Side-chain replacements in a minibinder against a putative dihydrofolate reductase

Target, the putative dihydrofolate reductase of Caenorhabditis elegans: MRKMNLIVAMDAEGGIGKNGVLPWRIKKDMQYFASVTKNVSDQSKRNAVLMGRKCWESIPVTRRPLAGRLNIVLSRQLPAQKSDDYIVVNSLEAAMKLLSEPPFVDSIETIWNIGGAEIYDLALRENLVDEIHLTRIFKNFEADVHLKSLDFSKMEKVQNAEVSSENSEIFEENGLKFEFCKWKVVENH

Starting minibinder, 92 residues: MEKIGDPKSLYAIMEFLGEDDSIDVLSAGVAEFSPNLRITVVIYEKDGKLYETAYVTKDGEEEEIQFPLEEDFDIEEEYDEVLEEFKELLNQ

This is the structural model for those sequences.
């Protein structure tokens, strides 16, 4: 079965959100998000970004779908849609089936789950995650949103090719230290 | 009212601003008051000036409203203030 990767940012206590705002200012992480979700090893392919309805509808109408990537929207509320640039499906299973068949099995290199929290948790519960690309921020922001299904004991931290250091490199921006971690699921599917 | 607060979703929502090299996105927040009423607030710097922009979606129609912003702002306070202003205005 085809798998997806999560791209997610967390504070020191594993929190991923507070009061509905972005609690940190890390330009390098925003650049990392755009770079990683667009990056392909095969230039004849592109990536897909998987998101929930609220994320999709919060992107300004004139600015969606997100460029250079197939946008997959999970919603039971929105009408089903299939086009060259975005697709609306009513379940994660339907999304993964679609992405496992032509033309997408041949044209989509990596499936990036960009959240929110409910969509991350769903993919974890369904055992559909291969890698977690985690921005770990070394400060506690007293977040009120956490991932309920995340279990690092079933994962292995691996070197992240997106950083130049032989060891994990700690970055600093606006008084915040952070790291771009990569975790790989090690259990059988 | 429901808020969207995970960072990567917020980065996706405001990525179009991040594509402009003259813009430095500082923060964002999203609140959904109903399926037909949503407000995204973005705080960014452009050409050395701070801006606070609300993207308001009401009944499928979208409007962009910008405000100048003082350098000593508190992101959570600004977000709450904008939401409260639009909440009162949109209940007309």
């Amino acid at each position: 079965m085809r798998k997806m990767n999560l791209i997610v940012a967390m504070d020191a206590e594993g929190g991923i959100g507070k009061n509905g705002v972005l609690p940190w200012r890390i330009k390098k992480d925003m650049q990392y998000f755009a770079s990683v979700t667009k990056n392909v090893s095969d230039q004849s392919k592109r990536n897909a970004v998987l998101m929930g309805r609220k994320c999709w509808e919060s992107i300004p109408v004139t600015r969606r779908p997100l460029a250079g990537r197939l946008n997959i929207v999970l919603s039971r509320q929105l009408p089903a849609q299939k086009s060259d640039d975005y697709i609306v499906v009513n379940s994660l299973e339907a999304a993964m089936k679609l992405l496992s068949e032509p033309p997408f099995v041949d044209s989509i290199e990596t499936i990036w789950n960009i959240g929110g929290a409910e969509i991350y948790d769903l993919a974890l519960r369904e055992n559909l995650v291969d890698e977690i690309h985690l921005t770990r921020i070394f400060k506690n922001f007293e977040a009120d949103v956490h991932l309920k299904s995340l279990d690092f004991s079933k994962m292995e931290k691996v070197q992240n090719a997106e950083v130049s250091s032989e060891n994990s490199e700690i970055f600093e921006e606006n008084g915040l230290k952070f790291e771009f971690c990569k975790w790989k699921v090690v259990e059988n599917h | 009212m429901e808020k969207i607060g995970d960072p990567k979703s917020l980065y996706a929502i405001m990525e179009f601003l991040g594509e402009d090299d003259s813009i430095d996105v500082l923060s964002a927040g999203v609140a959904e008051f109903s399926p037909n009423l949503r407000i995204t607030v973005v705080i960014y710097e452009k050409d050395g000036k701070l801006y606070e922009t609300a993207y308001v979606t009401k009944d499928g129609e979208e409007e962009e409203i910008q405000f100048p912003l003082e350098e000593d702002f508190d992101i959570e306070e600004e977000y709450d203030e904008v939401l409260e202003e639009f909440k009162e205005l949109l209940n007309q």

The binder's first helix lies in a cleft lined by target Ile7, Val8, Ala9, Leu22, Met30 and Phe33, with the acidic Asp29 among them. Its second strand pairs with the target backbone at Gly20 and Leu22, and other strands meet the target from Arg53 to Val61. All structures and changes in binding described here come from computation, and none has been checked by experiment. Each candidate is built on the incumbent, the best design so far, and compared with it.

The first candidate changes aspartate 6 to asparagine and alanine 12 to valine. The aspartate, in a loop, rests against target Gly116, and the alanine, in the first helix, against target Phe33. Predicted affinity falls sharply, and the starting design stays. No reliable bound arrangement emerges. Valine may crowd the cleft, or the lost charge may matter, but the two effects cannot be separated.

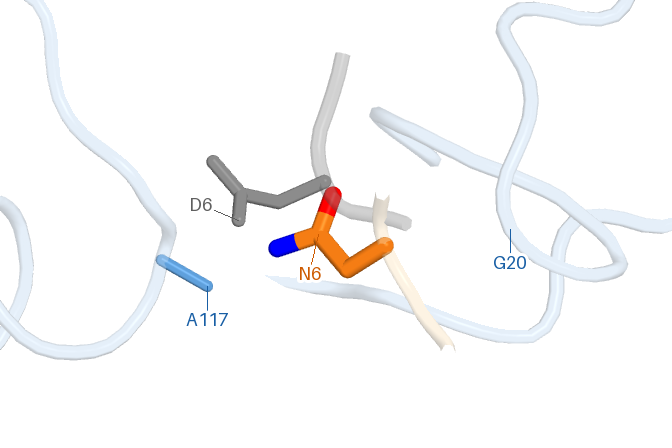
Aspartate 6 to asparagine near target Gly20 and Ala117, with the old binder laid onto the new pose, the old side chain gray, the new one orange and target residues blue. Only one of the repeated predictions is pictured each time, with dashes for its possible hydrogen bonds; the description keeps to bonds found in a majority of the models.

Next comes leucine 26 to isoleucine, at a second-strand position that touches target Arg25. The replacement is predicted to be harmful and is dropped. Isoleucine still reaches Arg25, but binder Lys8 and Ser9 lose their hydrogen bonds to target Thr135 and Gly116. Branching closer to the backbone may shift how the binder sits.

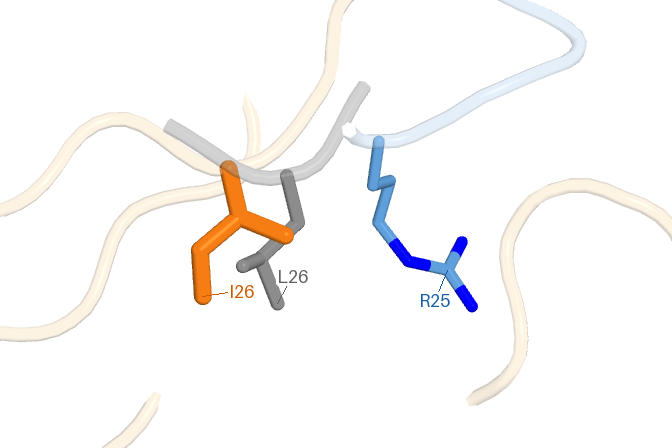
Leucine 26 to isoleucine, beside target Arg25.

Leucine 10 to tryptophan is paired with isoleucine 75 to valine. The leucine, in the first helix, lies against target Val21 and Leu22, while the isoleucine, in the second, has no lasting target contact. This is a far poorer predicted binder, and neither change is kept. The binder cannot be placed with confidence. An indole too bulky for the space beside the target loop is a plausible cause, though it is not tested alone.

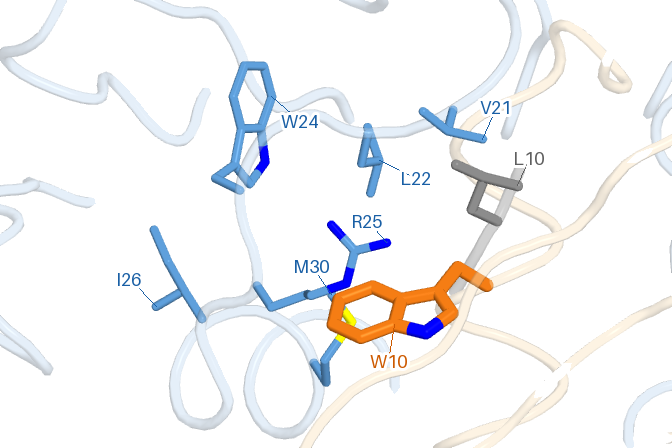
Leucine 10 to tryptophan, among target Val21, Leu22, Trp24 and Met30.

Tyrosine 11 to serine alters a first-helix residue that contacts target Leu22, Asp29, Met30 and Phe33 and hydrogen-bonds to Trp24 and Asp29. Predicted affinity drops steeply, so the tyrosine stays. The modelled complex is too uncertain to assign contacts. Serine retains a hydroxyl but is probably too short to fill the space the ring occupied.

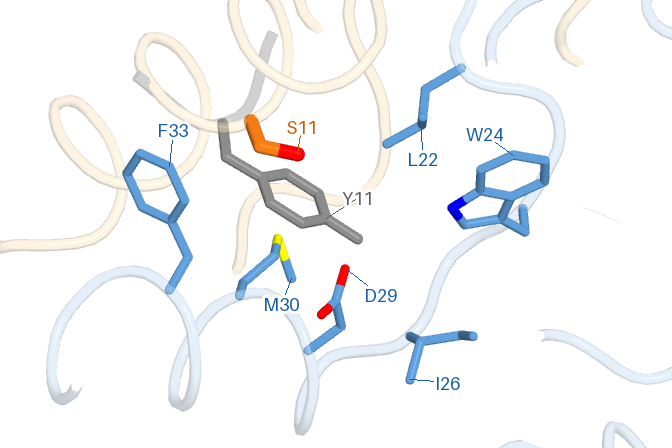
Tyrosine 11 to serine, with target Leu22, Trp24, Asp29, Met30 and Phe33.

Another candidate changes lysine 8 to methionine. From the first helix, the lysine runs along target Ile7, Val8, Ala9 and Phe33, forming a salt bridge with Asp29 and a hydrogen bond with Thr135. The change is predicted to be damaging and is set aside. Methionine keeps the nonpolar contacts and adds target Tyr120, but loses the polar ones. Leaving Asp29 without a countercharge in the cleft likely costs more than the packing returns.

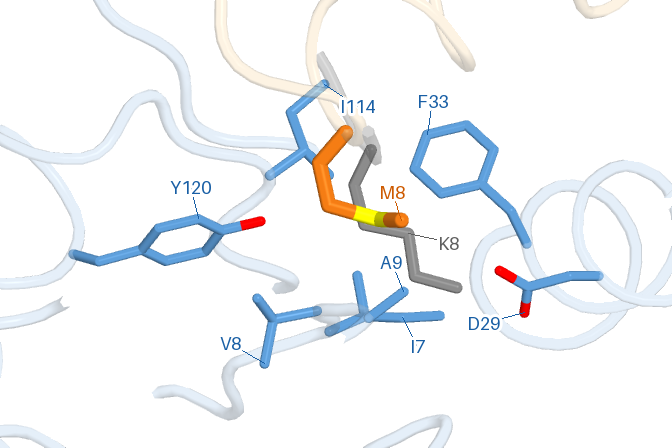
Lysine 8 to methionine, among target Ile7, Val8, Ala9, Asp29, Phe33 and Tyr120.

Lysine 8 to leucine replaces the same partner of target Asp29 and Thr135 with a branched side chain. Predicted affinity falls a long way, and lysine remains. Leucine touches target Ile7, Val8, Phe33, Ile114 and Tyr120, again with no salt bridge. Its larger penalty suggests that it also fits the pocket less well than flexible methionine.

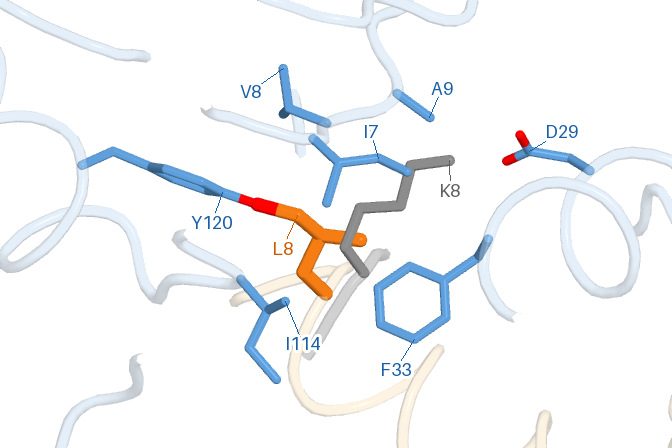
Lysine 8 to leucine, among target Ile7, Asp29, Phe33, Ile114 and Tyr120.

Proline 7 to alanine comes with glutamate 76 to glutamine. The proline, early in the first helix, contacts target Ala9, Leu22 and Trp24, and the glutamate, in the second helix, contacts target Val21. Predicted affinity rises slightly, making this the incumbent. Binder Ala7 keeps the Trp24 contact and forms a backbone hydrogen bond with target Ile16, while Gln76 only grazes target Asn19 and Val21. Alanine has the backbone NH that proline lacks, which may explain the gain, although glutamine could contribute.

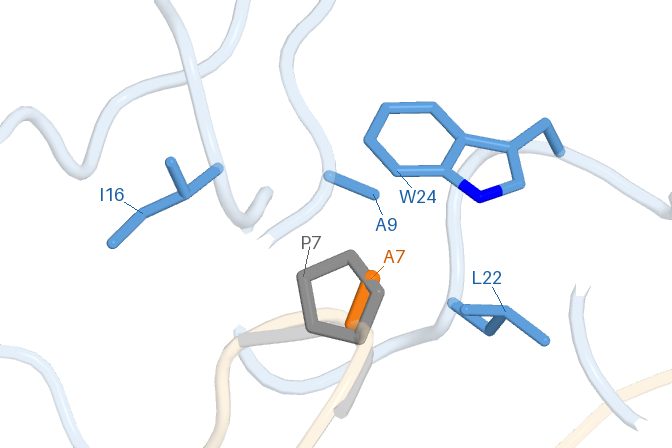
Proline 7 to alanine, near target Ala9, Ile16, Leu22 and Trp24.

The next candidate combines threonine 40 to alanine, isoleucine 75 to leucine and asparagine 91 to glutamate. The threonine, on the third strand, hydrogen-bonds to the backbone of target Ser58. The isoleucine brushes target Val21, and the loop asparagine has no stable partner. Together they are predicted to be harmless but no improvement, so the incumbent stands. None of the new residues holds a target contact. Binder Tyr79 gains a hydrogen bond to target Gly20, which may help offset the one threonine supplied.

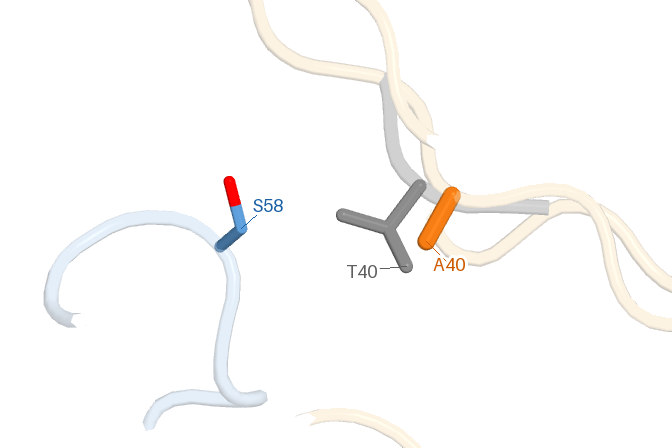
Threonine 40 to alanine, beside target Ser58.

Glutamate 2 to lysine is tried with tyrosine 11 to histidine. The glutamate, on the first strand, forms a salt bridge with target Lys54, and the tyrosine fills the space between target Leu22, Asp29, Met30 and Phe33. The result is a much poorer predicted binder and is discarded. Binder Lys2 now puts a positive charge beside Lys54. His11 hydrogen-bonds to target Asp29 but loses Leu22, Trp24 and Phe33. Repulsion and reduced packing could both contribute.

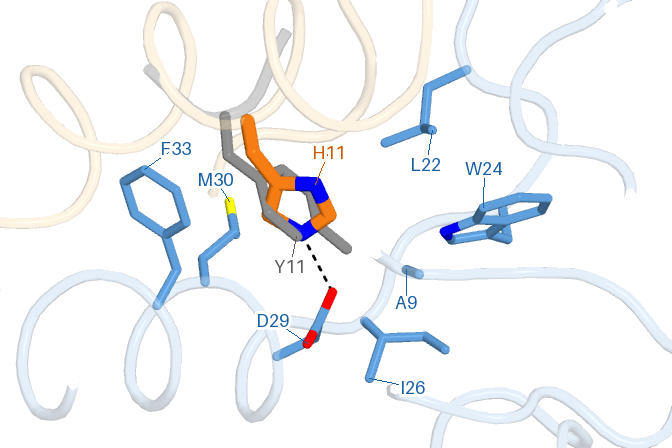
Tyrosine 11 to histidine, with target Leu22, Trp24, Asp29, Met30 and Phe33.

Valine 25 to proline and tyrosine 79 to phenylalanine follow. The valine, on the second strand, touches target Met30, and the tyrosine, on the second helix, touches target Val21. The pair is predicted to be strongly advantageous, and both are carried forward. Each new residue keeps the same partner, while binder Asp24 gains a salt bridge with target Lys27 and binder Ile75 settles against Val21. These contacts hardly explain so large a gain. Proline may stiffen the strand in a useful shape, and phenylalanine may suit the nonpolar valine, but neither is isolated.

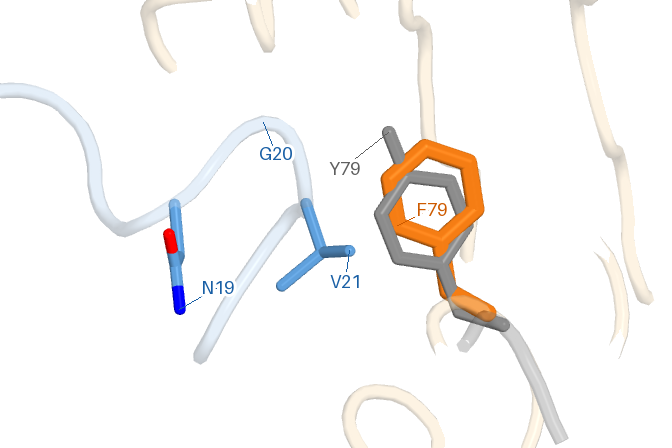
Tyrosine 79 to phenylalanine, near target Asn19, Gly20 and Val21.

Leucine 17 to phenylalanine accompanies glutamine 76 to leucine. The first-helix leucine has no persistent target contact, and the glutamine now lies against target Asn19 and Val21. Predicted affinity falls, and the incumbent holds. Binder Phe17 finds no partner, while Leu76 adds target Lys18. Binder Ser9 loses its hydrogen bonds to the target backbone, but the contacts do not establish a cause.

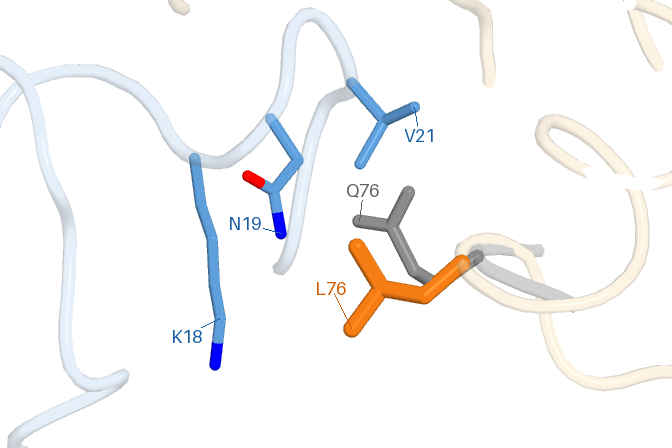
Glutamine 76 to leucine, near target Lys18, Asn19 and Val21.

Lysine 3 to threonine is combined with glutamate 62 to serine. The lysine, on the first strand, touches target Asn19. The glutamate, on the fifth, rests on target Pro60 and Val61 and hydrogen-bonds to the latter's backbone. These replacements are predicted to be harmful and are not kept. Binder Thr3 contacts target Asn19 and Gly20, but Ser62 scarcely reaches Val61. Serine is probably too short to hold this edge of the site, though threonine may share the blame.

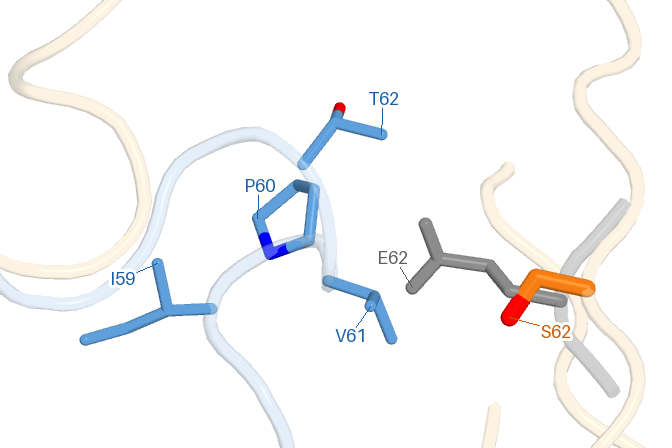
Glutamate 62 to serine, with target Ile59, Pro60, Val61 and Thr62.

A further candidate changes glutamine 66 to serine and glutamine 76 to isoleucine. The former, on the fifth strand, has no regular target contact, and the latter touches target Asn19 and Val21. Predicted affinity is essentially unchanged, and both glutamines stay. Binder Ser66 also lacks a partner, while Ile76 meets target Lys18 and Asn19, apparently to little benefit. Binder Ser9 loses its hydrogen bonds here too, so that loss alone is unlikely to explain the decline with Phe17 and Leu76.

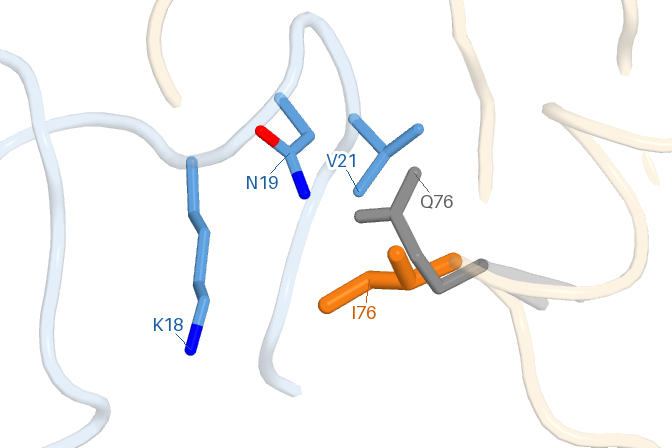
Glutamine 76 to isoleucine, near target Lys18, Asn19 and Val21.

Three first-helix replacements come together: lysine 8 to arginine, tyrosine 11 to histidine and isoleucine 13 to alanine. The lysine and tyrosine both engage target Asp29 and Phe33, and the isoleucine lies against target Ser58 and Ile59. This is a slightly better predicted binder and becomes the incumbent. Binder Arg8 keeps the salt bridge to target Asp29 and the hydrogen bond to Thr135. His11 lacks tyrosine's hydrogen bonds but this time contacts target Leu22, Asp29, Met30 and Phe33. Ala13 touches only Ser58, and the neighbouring Ala12 gains target Ile59 and Leu66. The helix may have reseated, and histidine's effect seems to depend on the changes that accompany it.

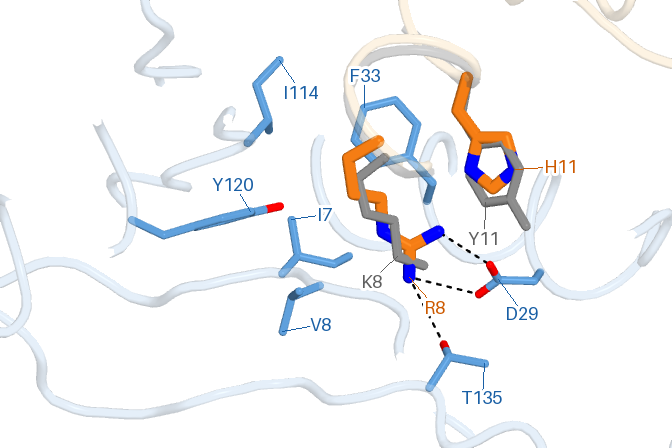
Lysine 8 to arginine and tyrosine 11 to histidine, among target Ile7, Val8, Asp29, Phe33 and Thr135.

Farther along that helix are glutamate 15 to leucine and phenylalanine 16 to tryptophan. The glutamate touches target Leu66 and pairs with Arg69, and the phenylalanine rests on target Pro60 and Arg63. Predicted affinity slips slightly, so neither is adopted. Binder Leu15 contacts target Met30, Phe33, Ala34 and Leu66, while Trp16 finds no new partner. The added nonpolar contact may not quite repay the lost salt bridge, though the larger ring could also carry a cost.

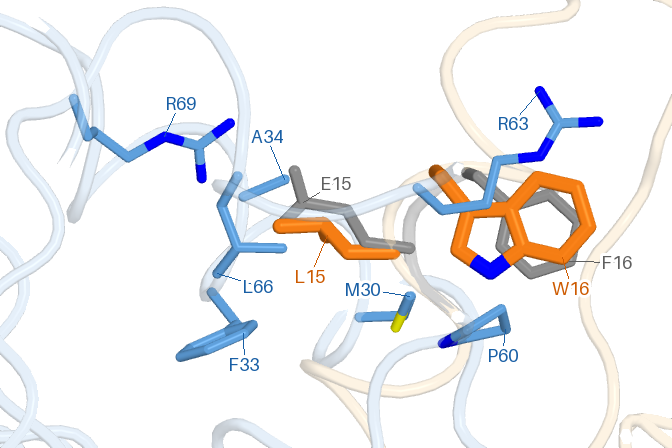
Glutamate 15 to leucine and phenylalanine 16 to tryptophan, with target Met30, Phe33, Pro60, Arg63, Leu66 and Arg69.

On the second helix, isoleucine 75 to tryptophan joins glutamine 76 to tyrosine. Both old residues touch target Val21, and the glutamine also meets Asn19. The pair is predicted to be tolerated, with no clear gain, and the incumbent is retained. Both rings lie against Val21, and Tyr76 hydrogen-bonds to the backbone of target Pro23, while binder Ser27 loses its bond to target Leu22. This surface seems to accept bulk by trading one contact for another.

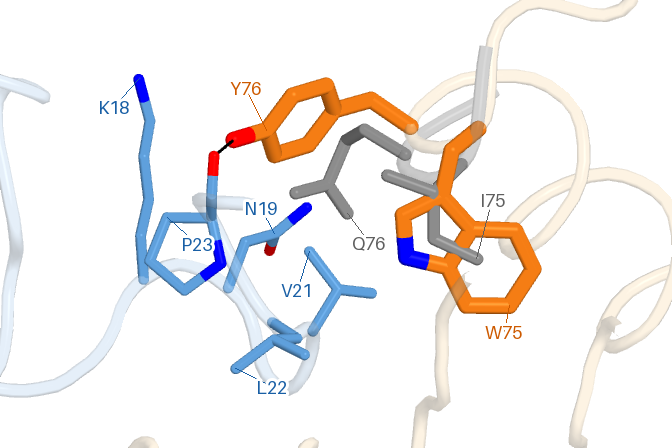
Glutamine 76 to tyrosine and isoleucine 75 to tryptophan, near target Asn19, Val21, Leu22 and Pro23.

Glycine 18 to leucine adds a side chain at a first-helix position with no sustained target contact. It is predicted to be slightly helpful and is carried forward. The leucine reaches target Met30 and Gln31, and binder Pro25 and Leu26 gain contacts with target Lys27 and Arg25. Leucine probably covers exposed nonpolar surface and favors the helix more than glycine does. Losses elsewhere, including binder Phe16 against target Pro60, may limit the benefit.

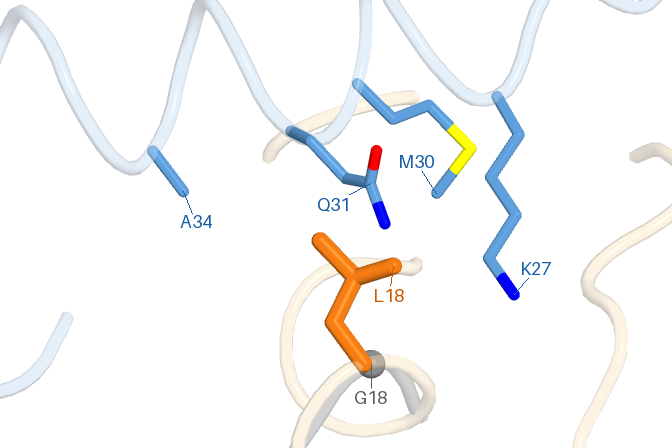
Glycine 18 to leucine, near target Lys27, Met30, Gln31 and Ala34.

Arginine 8 to lysine and alanine 13 to isoleucine restore two starting residues. The arginine bonds with target Asp29 and Thr135, and the alanine now only skims target Ser58, Ile59 and Pro60. Predicted affinity falls, and the incumbent stays. Binder Lys8 keeps the salt bridge and adds target Ala9 but misses Thr135. Ile13 regains Ser58 and Ile59, while binder Ala12 loses target Ile59 and Leu66. Arginine, alanine or both apparently suit the helix better when it carries His11.

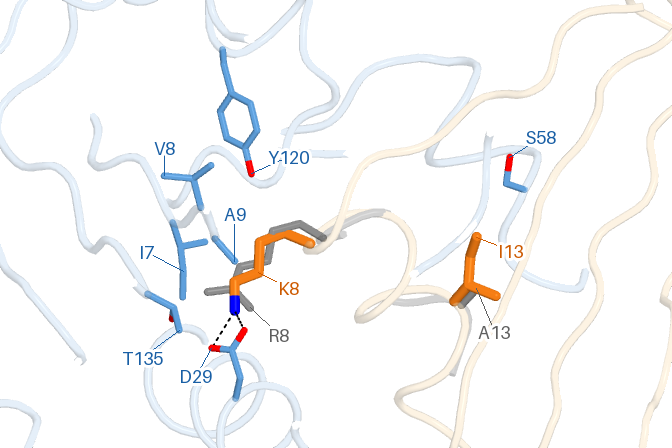
Arginine 8 to lysine and alanine 13 to isoleucine, with target Ala9, Asp29, Ser58 and Thr135.

The best design overall is the incumbent that acquired Leu18: MEKIGDARSLHAAMEFLLEDDSIDPLSAGVAEFSPNLRITVVIYEKDGKLYETAYVTKDGEEEEIQFPLEEDFDIQEEFDEVLEEFKELLNQ

It differs from the start by Ala7, Arg8, His11, Ala13, Leu18, Pro25, Gln76 and Phe79. It is a far better predicted binder, and its interface is modelled with confidence.

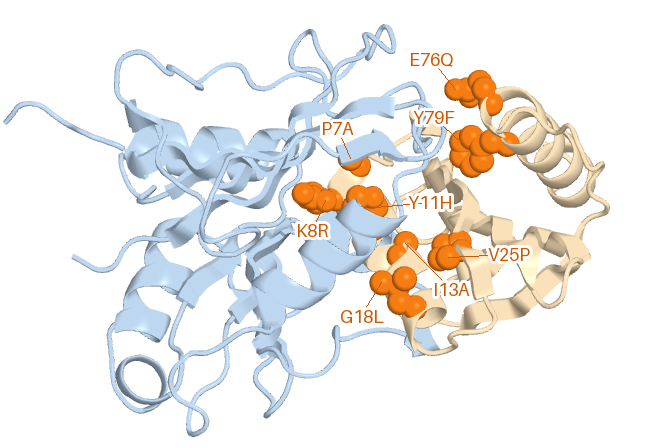
The whole final complex, with the target pale blue, the binder pale orange and the side chains that differ from the start as orange spheres.

Against this target, the predictions favor a helix that fills the cleft and answers its charge. Binder position 8 calls for a long, positive side chain that reaches target Asp29, ideally with a hydrogen bond to Thr135. Position 11 favors a ring against target Leu22, Met30 and Phe33, either tyrosine or, alongside Arg8 and Ala13, histidine. The preferred helix also has alanines at 7 and 12, leucine at 10 against target Val21 and Leu22, and leucine at 18 against target Met30 and Gln31.

Around the cleft, the predictions favor keeping the second strand paired with target Gly20 and Leu22, and including binder Pro25 and Phe79, which together give the largest gain. Binder glutamates at 2, 15 and 62, facing target Lys54, Arg69 and the Val61 backbone, appear worth keeping, although each was replaced only alongside another change. Larger or more hydrophobic residues at 75 and 76 bring no expected advantage. The changes to avoid are a nonpolar residue at 8, serine at 11 and isoleucine at 26, and, on the weaker evidence of paired replacements, lysine at 2, tryptophan at 10, and asparagine at 6 with valine at 12.